# Nanobody mutations against a Paenibacillus HTH araC/xylS-type domain

The target was an HTH araC/xylS-type domain-containing protein from Paenibacillus.

Target sequence: MREIQSKYGLQDLICWMDVIIQKWMEQTRKEMGEKKSNKLVEQVKHYVEMNYAEEISFEAIAKGLFVHPKYLSQLFKRVTGENFVSYVNGYRIQRAMELLQSGHYMVYEVSEMTGFRNATYFSQVFKMLTGKSPSEVG

Starting nanobody, numbered sequentially along the chain: QVQLQESGGGLVQAGGSLRLSCAASGSISDSDALGWYRQAPGKQREFVAISYMSITKYAGSVKGRFTISRDNAKNTVYLQMNSLEPEDTAVYYCNVATPEGSYWGQGTQVTVSA

Predicted structure:
Amino acid sequence: MREIQSKYGLQDLICWMDVIIQKWMEQTRKEMGEKKSNKLVEQVKHYVEMNYAEEISFEAIAKGLFVHPKYLSQLFKRVTGENFVSYVNGYRIQRAMELLQSGHYMVYEVSEMTGFRNATYFSQVFKMLTGKSPSEVG
Amino acid sequence: QVQLQESGGGLVQAGGSLRLSCAASGSISDSDALGWYRQAPGKQREFVAISYMSITKYAGSVKGRFTISRDNAKNTVYLQMNSLEPEDTAVYYCNVATPEGSYWGQGTQVTVSA
Repeated sequence: MREIQSKYGLQDLICWMDVIIQKWMEQTRKEMGEKKSNKLVEQVKHYVEMNYAEEISFEAIAKGLFVHPKYLSQLFKRVTGENFVSYVNGYRIQRAMELLQSGHYMVYEVSEMTGFRNATYFSQVFKMLTGKSPSEVG
Repeated sequence: QVQLQESGGGLVQAGGSLRLSCAASGSISDSDALGWYRQAPGKQREFVAISYMSITKYAGSVKGRFTISRDNAKNTVYLQMNSLEPEDTAVYYCNVATPEGSYWGQGTQVTVSA
């Protein structure tokens, strides 16, 4: 009786250890995936910070990171809460506000300096994001 | 090049409602700034409503009565106008601004009778 329960006790311990090891491996895999995902998003943000005044190709960024553009787009939205175009426009408008507040530049100059190719689009996006037209600020 | 066509204008009694539609000939996206403007006789064109991404803004005179919306799958912008007043009488224009250019419709007449 005791030997039979000892065998079942040993088998239960082996099964319990397998469950714990599998849970540990699953948790470790999840944590590594989250760190990689956050790193990719931070690399995209950094690229925008360094290149916002130029034309930005999301496809080229994804190629440089060795990921599919669709995957990177979905990941960026999931981590940041906004799509890439919204992030870029938000960053550009923040820079535009600073340049306009400096008093050194005309509205059309700030539009070009911040990477907008269409001044009407710039003005409308600026008003949407700041509540004021560019001319009201500069 | 985007071509825009407004519809849904007409004559309505004060307190009534109208829904304007603006069909775009090309694709519209959340990054496009979509707007409604109006021009009363003898006055300058004035801002009514704008939509950009998930953000909407309204002129103070229409806030709470008008609602801008969009259906990107149908390439269409809407303006729901409720509690209409004679002062809302104007030609209403649809505007789409993209990174490439800004485009206007031909306008639709809205007339609100007392």

All structures and binding changes described here were predicted by a computational model rather than measured.

## CDR3 and the target loop at N118

In round 1, G101->T was computed to be favorable and became part of the parent sequence. The CDR3 glycine had only grazed target N118, whereas threonine formed a backbone hydrogen bond with it. Binder T98 and P99 also gained backbone hydrogen bonds to that asparagine. Threonine is less flexible than glycine, so it may have steadied CDR3 against the target loop.

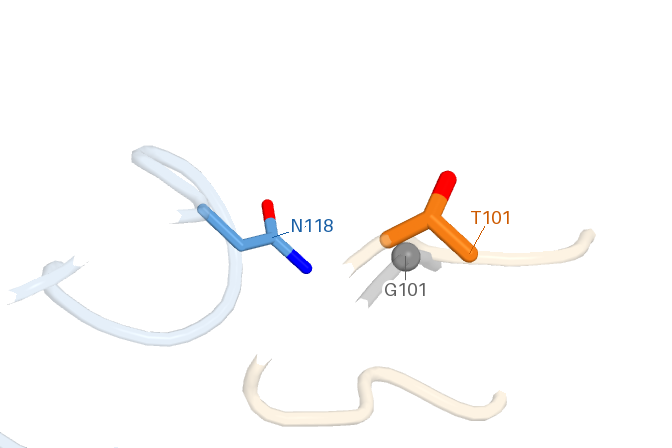
G101->T beside target N118, with the old residue gray, the new one orange and the target blue. In every panel, a dashed line is a polar contact in that particular model; the discussion ignores those that don't recur across predictions.

## CDR1 and CDR2 against the target helices

Round 2 combined S31->Y, Y52->V and S102->R, and the computed effect was strongly unfavorable. The variant could not be placed reliably on the target. In the parent, S31 lay against target V85, S102 against target T120, and Y52 hydrogen-bonded to target N89 while covering V125, M128 and L129. Valine probably could not span that patch, though either enlarged serine position might also have caused crowding.

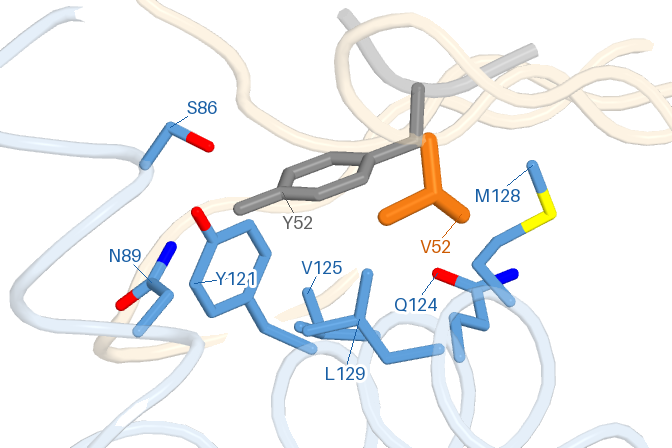
Y52->V overlaid on the parent's pose, near target N89, V125, M128 and L129.

D32->E, S51->T and T56->V, in round 3, were predicted to be very unfavorable and left the binding orientation uncertain. Binder D32 had only brushed target Y121, as S51 and T56 had target M128. Such marginal contacts did not explain so large a loss.

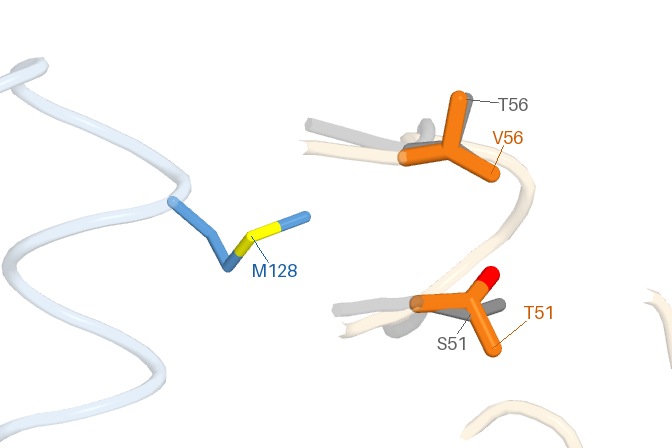
T56->V and S51->T near target M128.

Round 4 tried S31->N, which was computed to be essentially neutral and was not kept. Like serine, asparagine rested on target V85 and made a backbone hydrogen bond with Y121, suggesting that either small polar residue suited this CDR1 site. Elsewhere, binder F47 reached target K127, and binder Y52 lost touch with target L129.

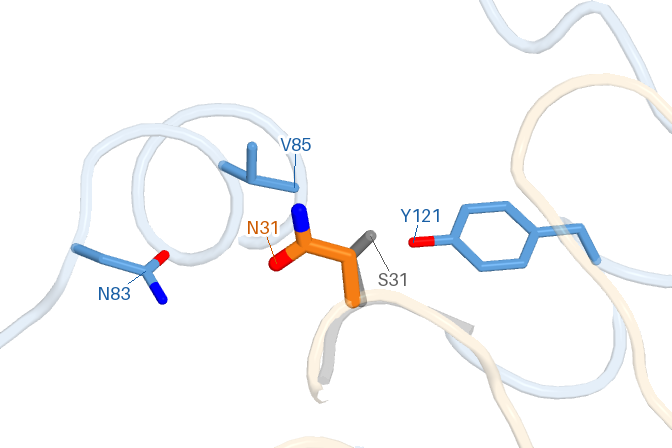
S31->N with target N83, V85 and Y121.

For round 5, the CDR2 pair Y52->F and T56->I came out as highly unfavorable in the model. No dependable complex emerged. Phenylalanine lacks the hydroxyl with which Y52 had bonded to target N89, a plausible cause, but the change at T56, on the fringe of target M128, could also have mattered.

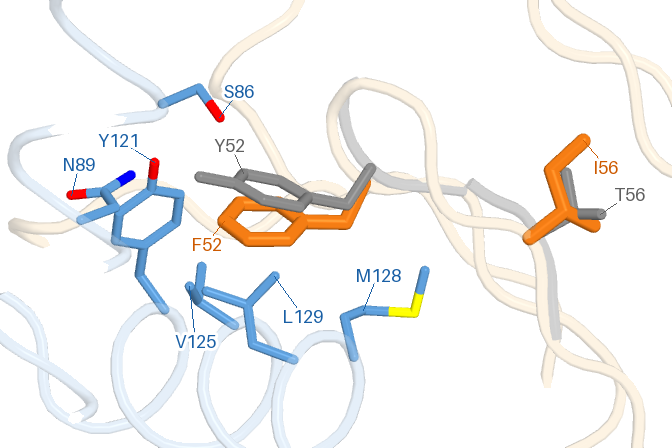
Y52->F and T56->I superposed on the parent's pose, with target N89, V125 and M128.

## The surface from target Y121 to M128

Round 6 introduced I50->V, A97->D and P99->T, together computed to be strongly unfavorable. The new contacts could not be established. Previously, binder I50 had leaned on target Q124 and M128, and binder A97 and P99 on target Y121. Burying a charge beside that aromatic ring, loosening CDR3 by removing proline, or shortening I50 might each have hurt.

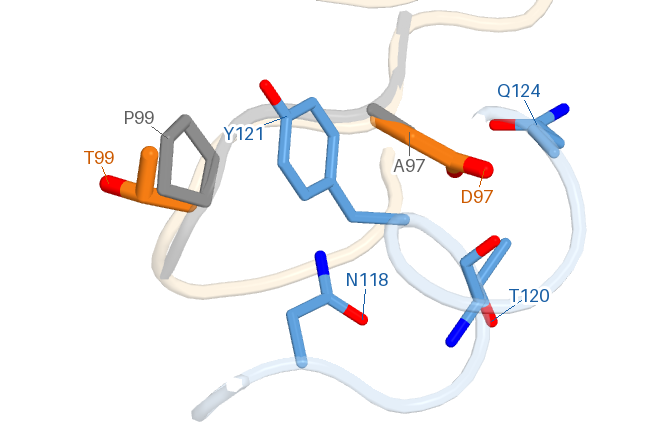
A97->D and P99->T laid onto the parent's pose, by target N118, T120, Y121 and Q124.

The prediction for round 7, with I50->V, I55->P and P99->L, was very unfavorable and gave no trustworthy bound arrangement. Both isoleucines had touched target M128, while binder P99 had met target Y121 and the N118 backbone. Adding a proline to CDR2 and removing one from CDR3 may have reshaped both loops, although no mutation was isolated.

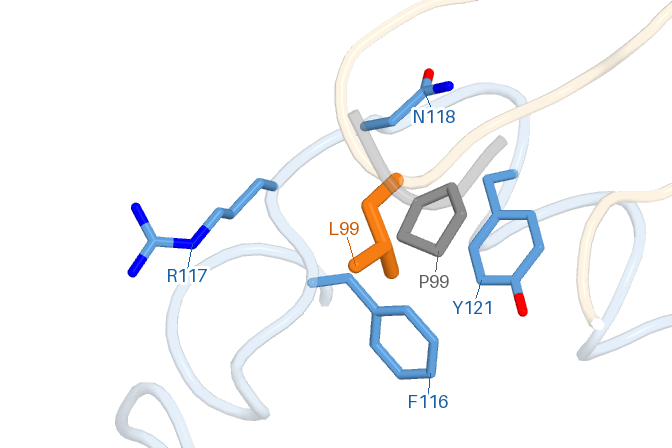
P99->L placed on the parent's pose, near target F116, R117, N118 and Y121.

Round 8 paired S29->K with A33->T in CDR1 and was computed to be strongly favorable, so both joined the parent sequence. Position 29 made no lasting target contact before or after. Alanine at 33 had simply rested on target Q124; threonine kept that contact, hydrogen-bonded to the glutamine and also reached target Y121. Its hydroxyl and methyl groups suited a site offering an amide beside an aromatic ring. That made T33 the likelier contributor, though it was never tested apart from K29.

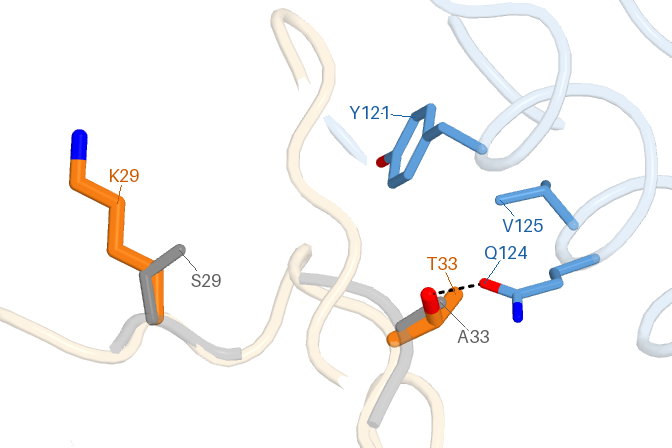
A33->T and S29->K, with target Y121, Q124 and V125.

I55->L alone, in round 9, left predicted binding about unchanged, and the parent kept isoleucine. Leucine exchanged a steady contact with target M128 for glancing ones with M128 and L129, suggesting some tolerance for hydrophobic shape here.

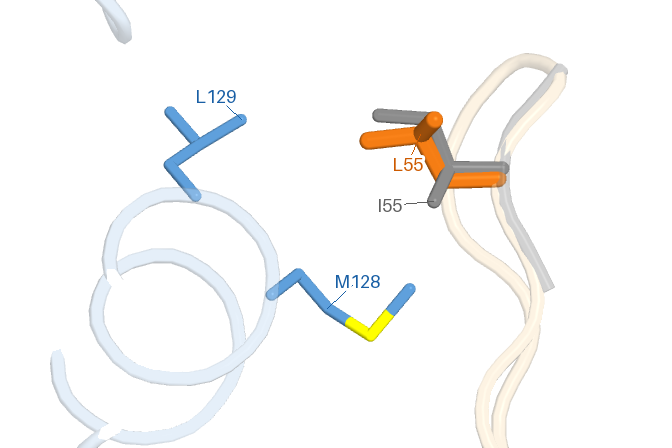
I55->L beside target M128 and L129.

In round 10, S31->I, Y52->E and I55->V were computed to be highly unfavorable, with no reliable placement. Glutamate put a charge where Y52 had covered the hydrophobic target residues V125, M128 and L129, probably a poor match. The bulkier residue by target V85 and the shorter one by M128 remained possible contributors.

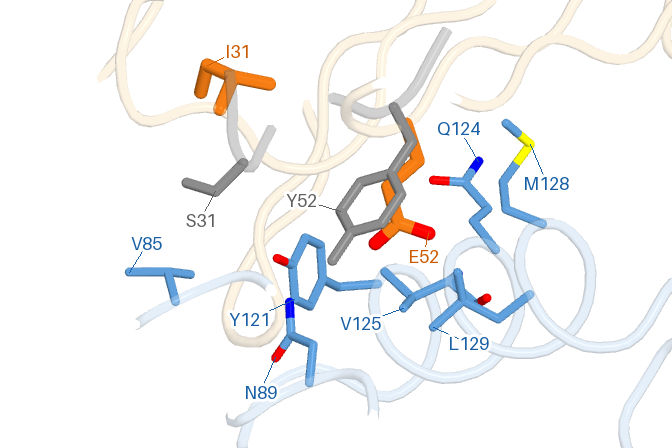
Y52->E and S31->I overlaid on the parent's pose, with target V85, N89, Y121, V125 and M128.

## Polar contacts at target N118 and Q124

Round 11 made the single mutation S102->D, with a strongly unfavorable computed result. In the current parent, this CDR3 serine hydrogen-bonded to target N118 and sat against T120. Aspartate retained the T120 contact but lost the hydrogen bond. Its carboxylate cannot donate a hydrogen bond as a hydroxyl can, and partly burying its charge may have added a penalty.

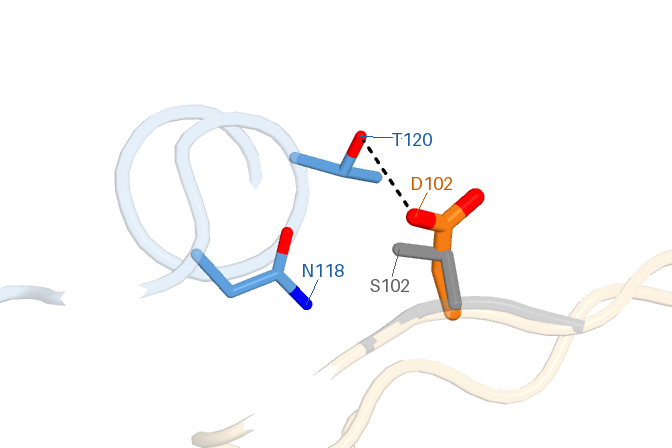
S102->D with target N118 and T120.

S31->R, D32->G and T33->D made up round 12 and were predicted to be very unfavorable. The model found no convincing way to seat this variant. The parent's CDR1 stretch had engaged target V85, Y121 and Q124. Aspartate removed the hydroxyl and methyl of T33, while a long arginine and a flexible glycine may have disturbed the loop further.

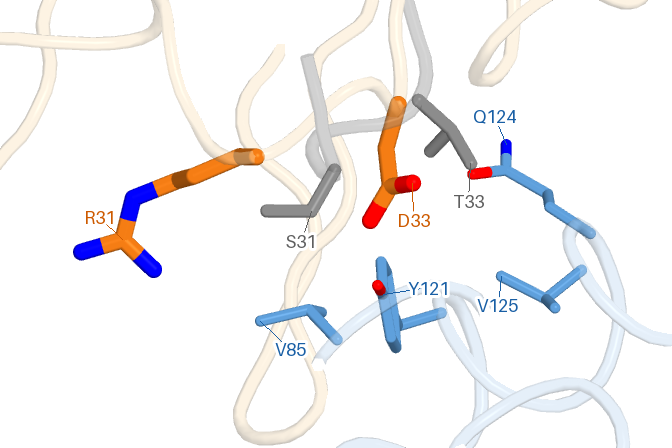
T33->D and S31->R superposed on the parent's pose, near target V85, Y121, Q124 and V125.

Round 13 tested D32->W, T33->N and T56->L, a set computed to be strongly unfavorable. Its bound geometry was unresolved. Asparagine can form hydrogen bonds but may not have reproduced threonine's compact fit against target Y121 and Q124. Binder D32 and T56 had been peripheral, so their contacts said little about the effect of enlarging them.

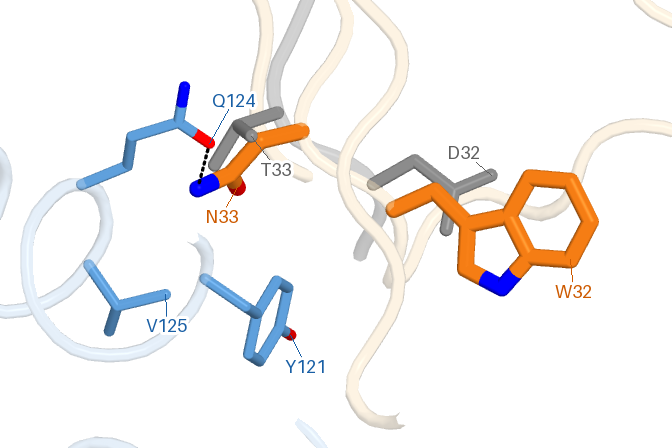
T33->N and D32->W with target Y121, Q124 and V125.

## CDR2 between target S86 and M128

In round 14, M53->F, L55 in place of isoleucine (I55->L) and K57->T were computed to be favorable, and all were carried forward. Methionine had touched target V85 and S86, whereas the phenylalanine ring lay against N83 and S86. Binder L55 and T57 maintained contact with target M128. Framework F47 gained target K127, while binder Y52 lost target L129 and binder P99 lost its backbone bond to target N118. Since I55->L alone had been neutral, the gain probably involved F53, T57 or the combination.

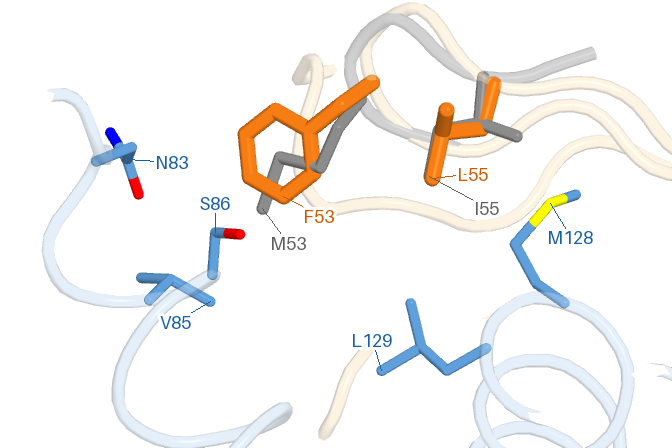
M53->F and I55->L, with target N83, V85, S86, M128 and L129.

Round 15 brought F53->L, L55->A and T57->S, which the model rated unfavorable. Binder L53 kept target S86 but lost N83, and binder A55 scarcely reached target M128, although S57 still contacted it. The bond between binder P99 and target N118 returned, apparently without compensating for the thinner packing of the smaller side chains.

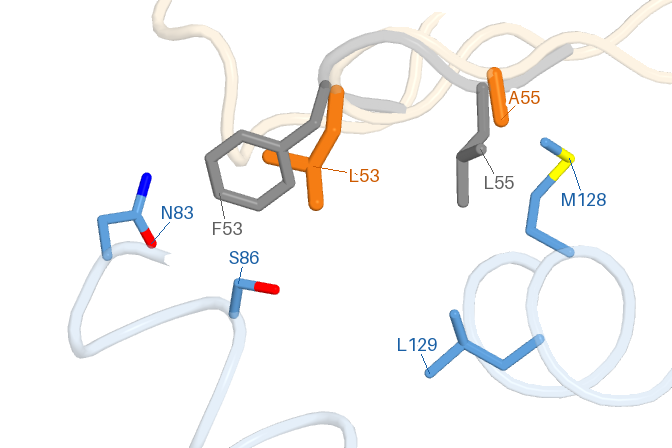
F53->L and L55->A, with target N83, S86, M128 and L129.

## The whole interface

The best design came from round 14 and carried S29->K, A33->T, M53->F, I55->L, K57->T and G101->T. It was computed to be far more favorable than the starting nanobody, with a confidently predicted interface.

Final sequence: QVQLQESGGGLVQAGGSLRLSCAASGSIKDSDTLGWYRQAPGKQREFVAISYFSLTTYAGSVKGRFTISRDNAKNTVYLQMNSLEPEDTAVYYCNVATPETSYWGQGTQVTVSA

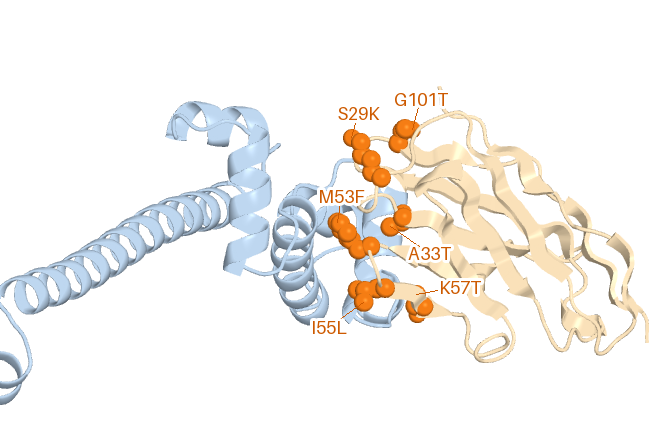
The final complex, with the target pale blue, the binder pale orange and side chains that differ from the start as orange spheres.

The predictions favored compact, uncharged polar residues facing target Q124 and N118. Binder T33 joined Y37 and N95 in hydrogen bonding to the glutamine, while T101 and T98 made backbone bonds to the asparagine, which S102 also engaged. Target Y121 was met by the binder's small S31, T33, A97 and P99, with asparagine tolerated at 31.

In CDR2, the predictions favored broader packing: I50, leucine or isoleucine at 55, and T57 around target M128, with F53 against target N83 and S86. Binder Y52 supplied both a ring for the hydrophobic patch and a hydroxyl for target N89.

The clearest mutation to avoid was S102->D. With less certainty, because these changes came only in combinations, the predictions also disfavored replacing Y52 or P99, shortening I50, altering D32 or T56, placing aspartate at binder positions 33 or 97, and shrinking 53, 55 and 57 together.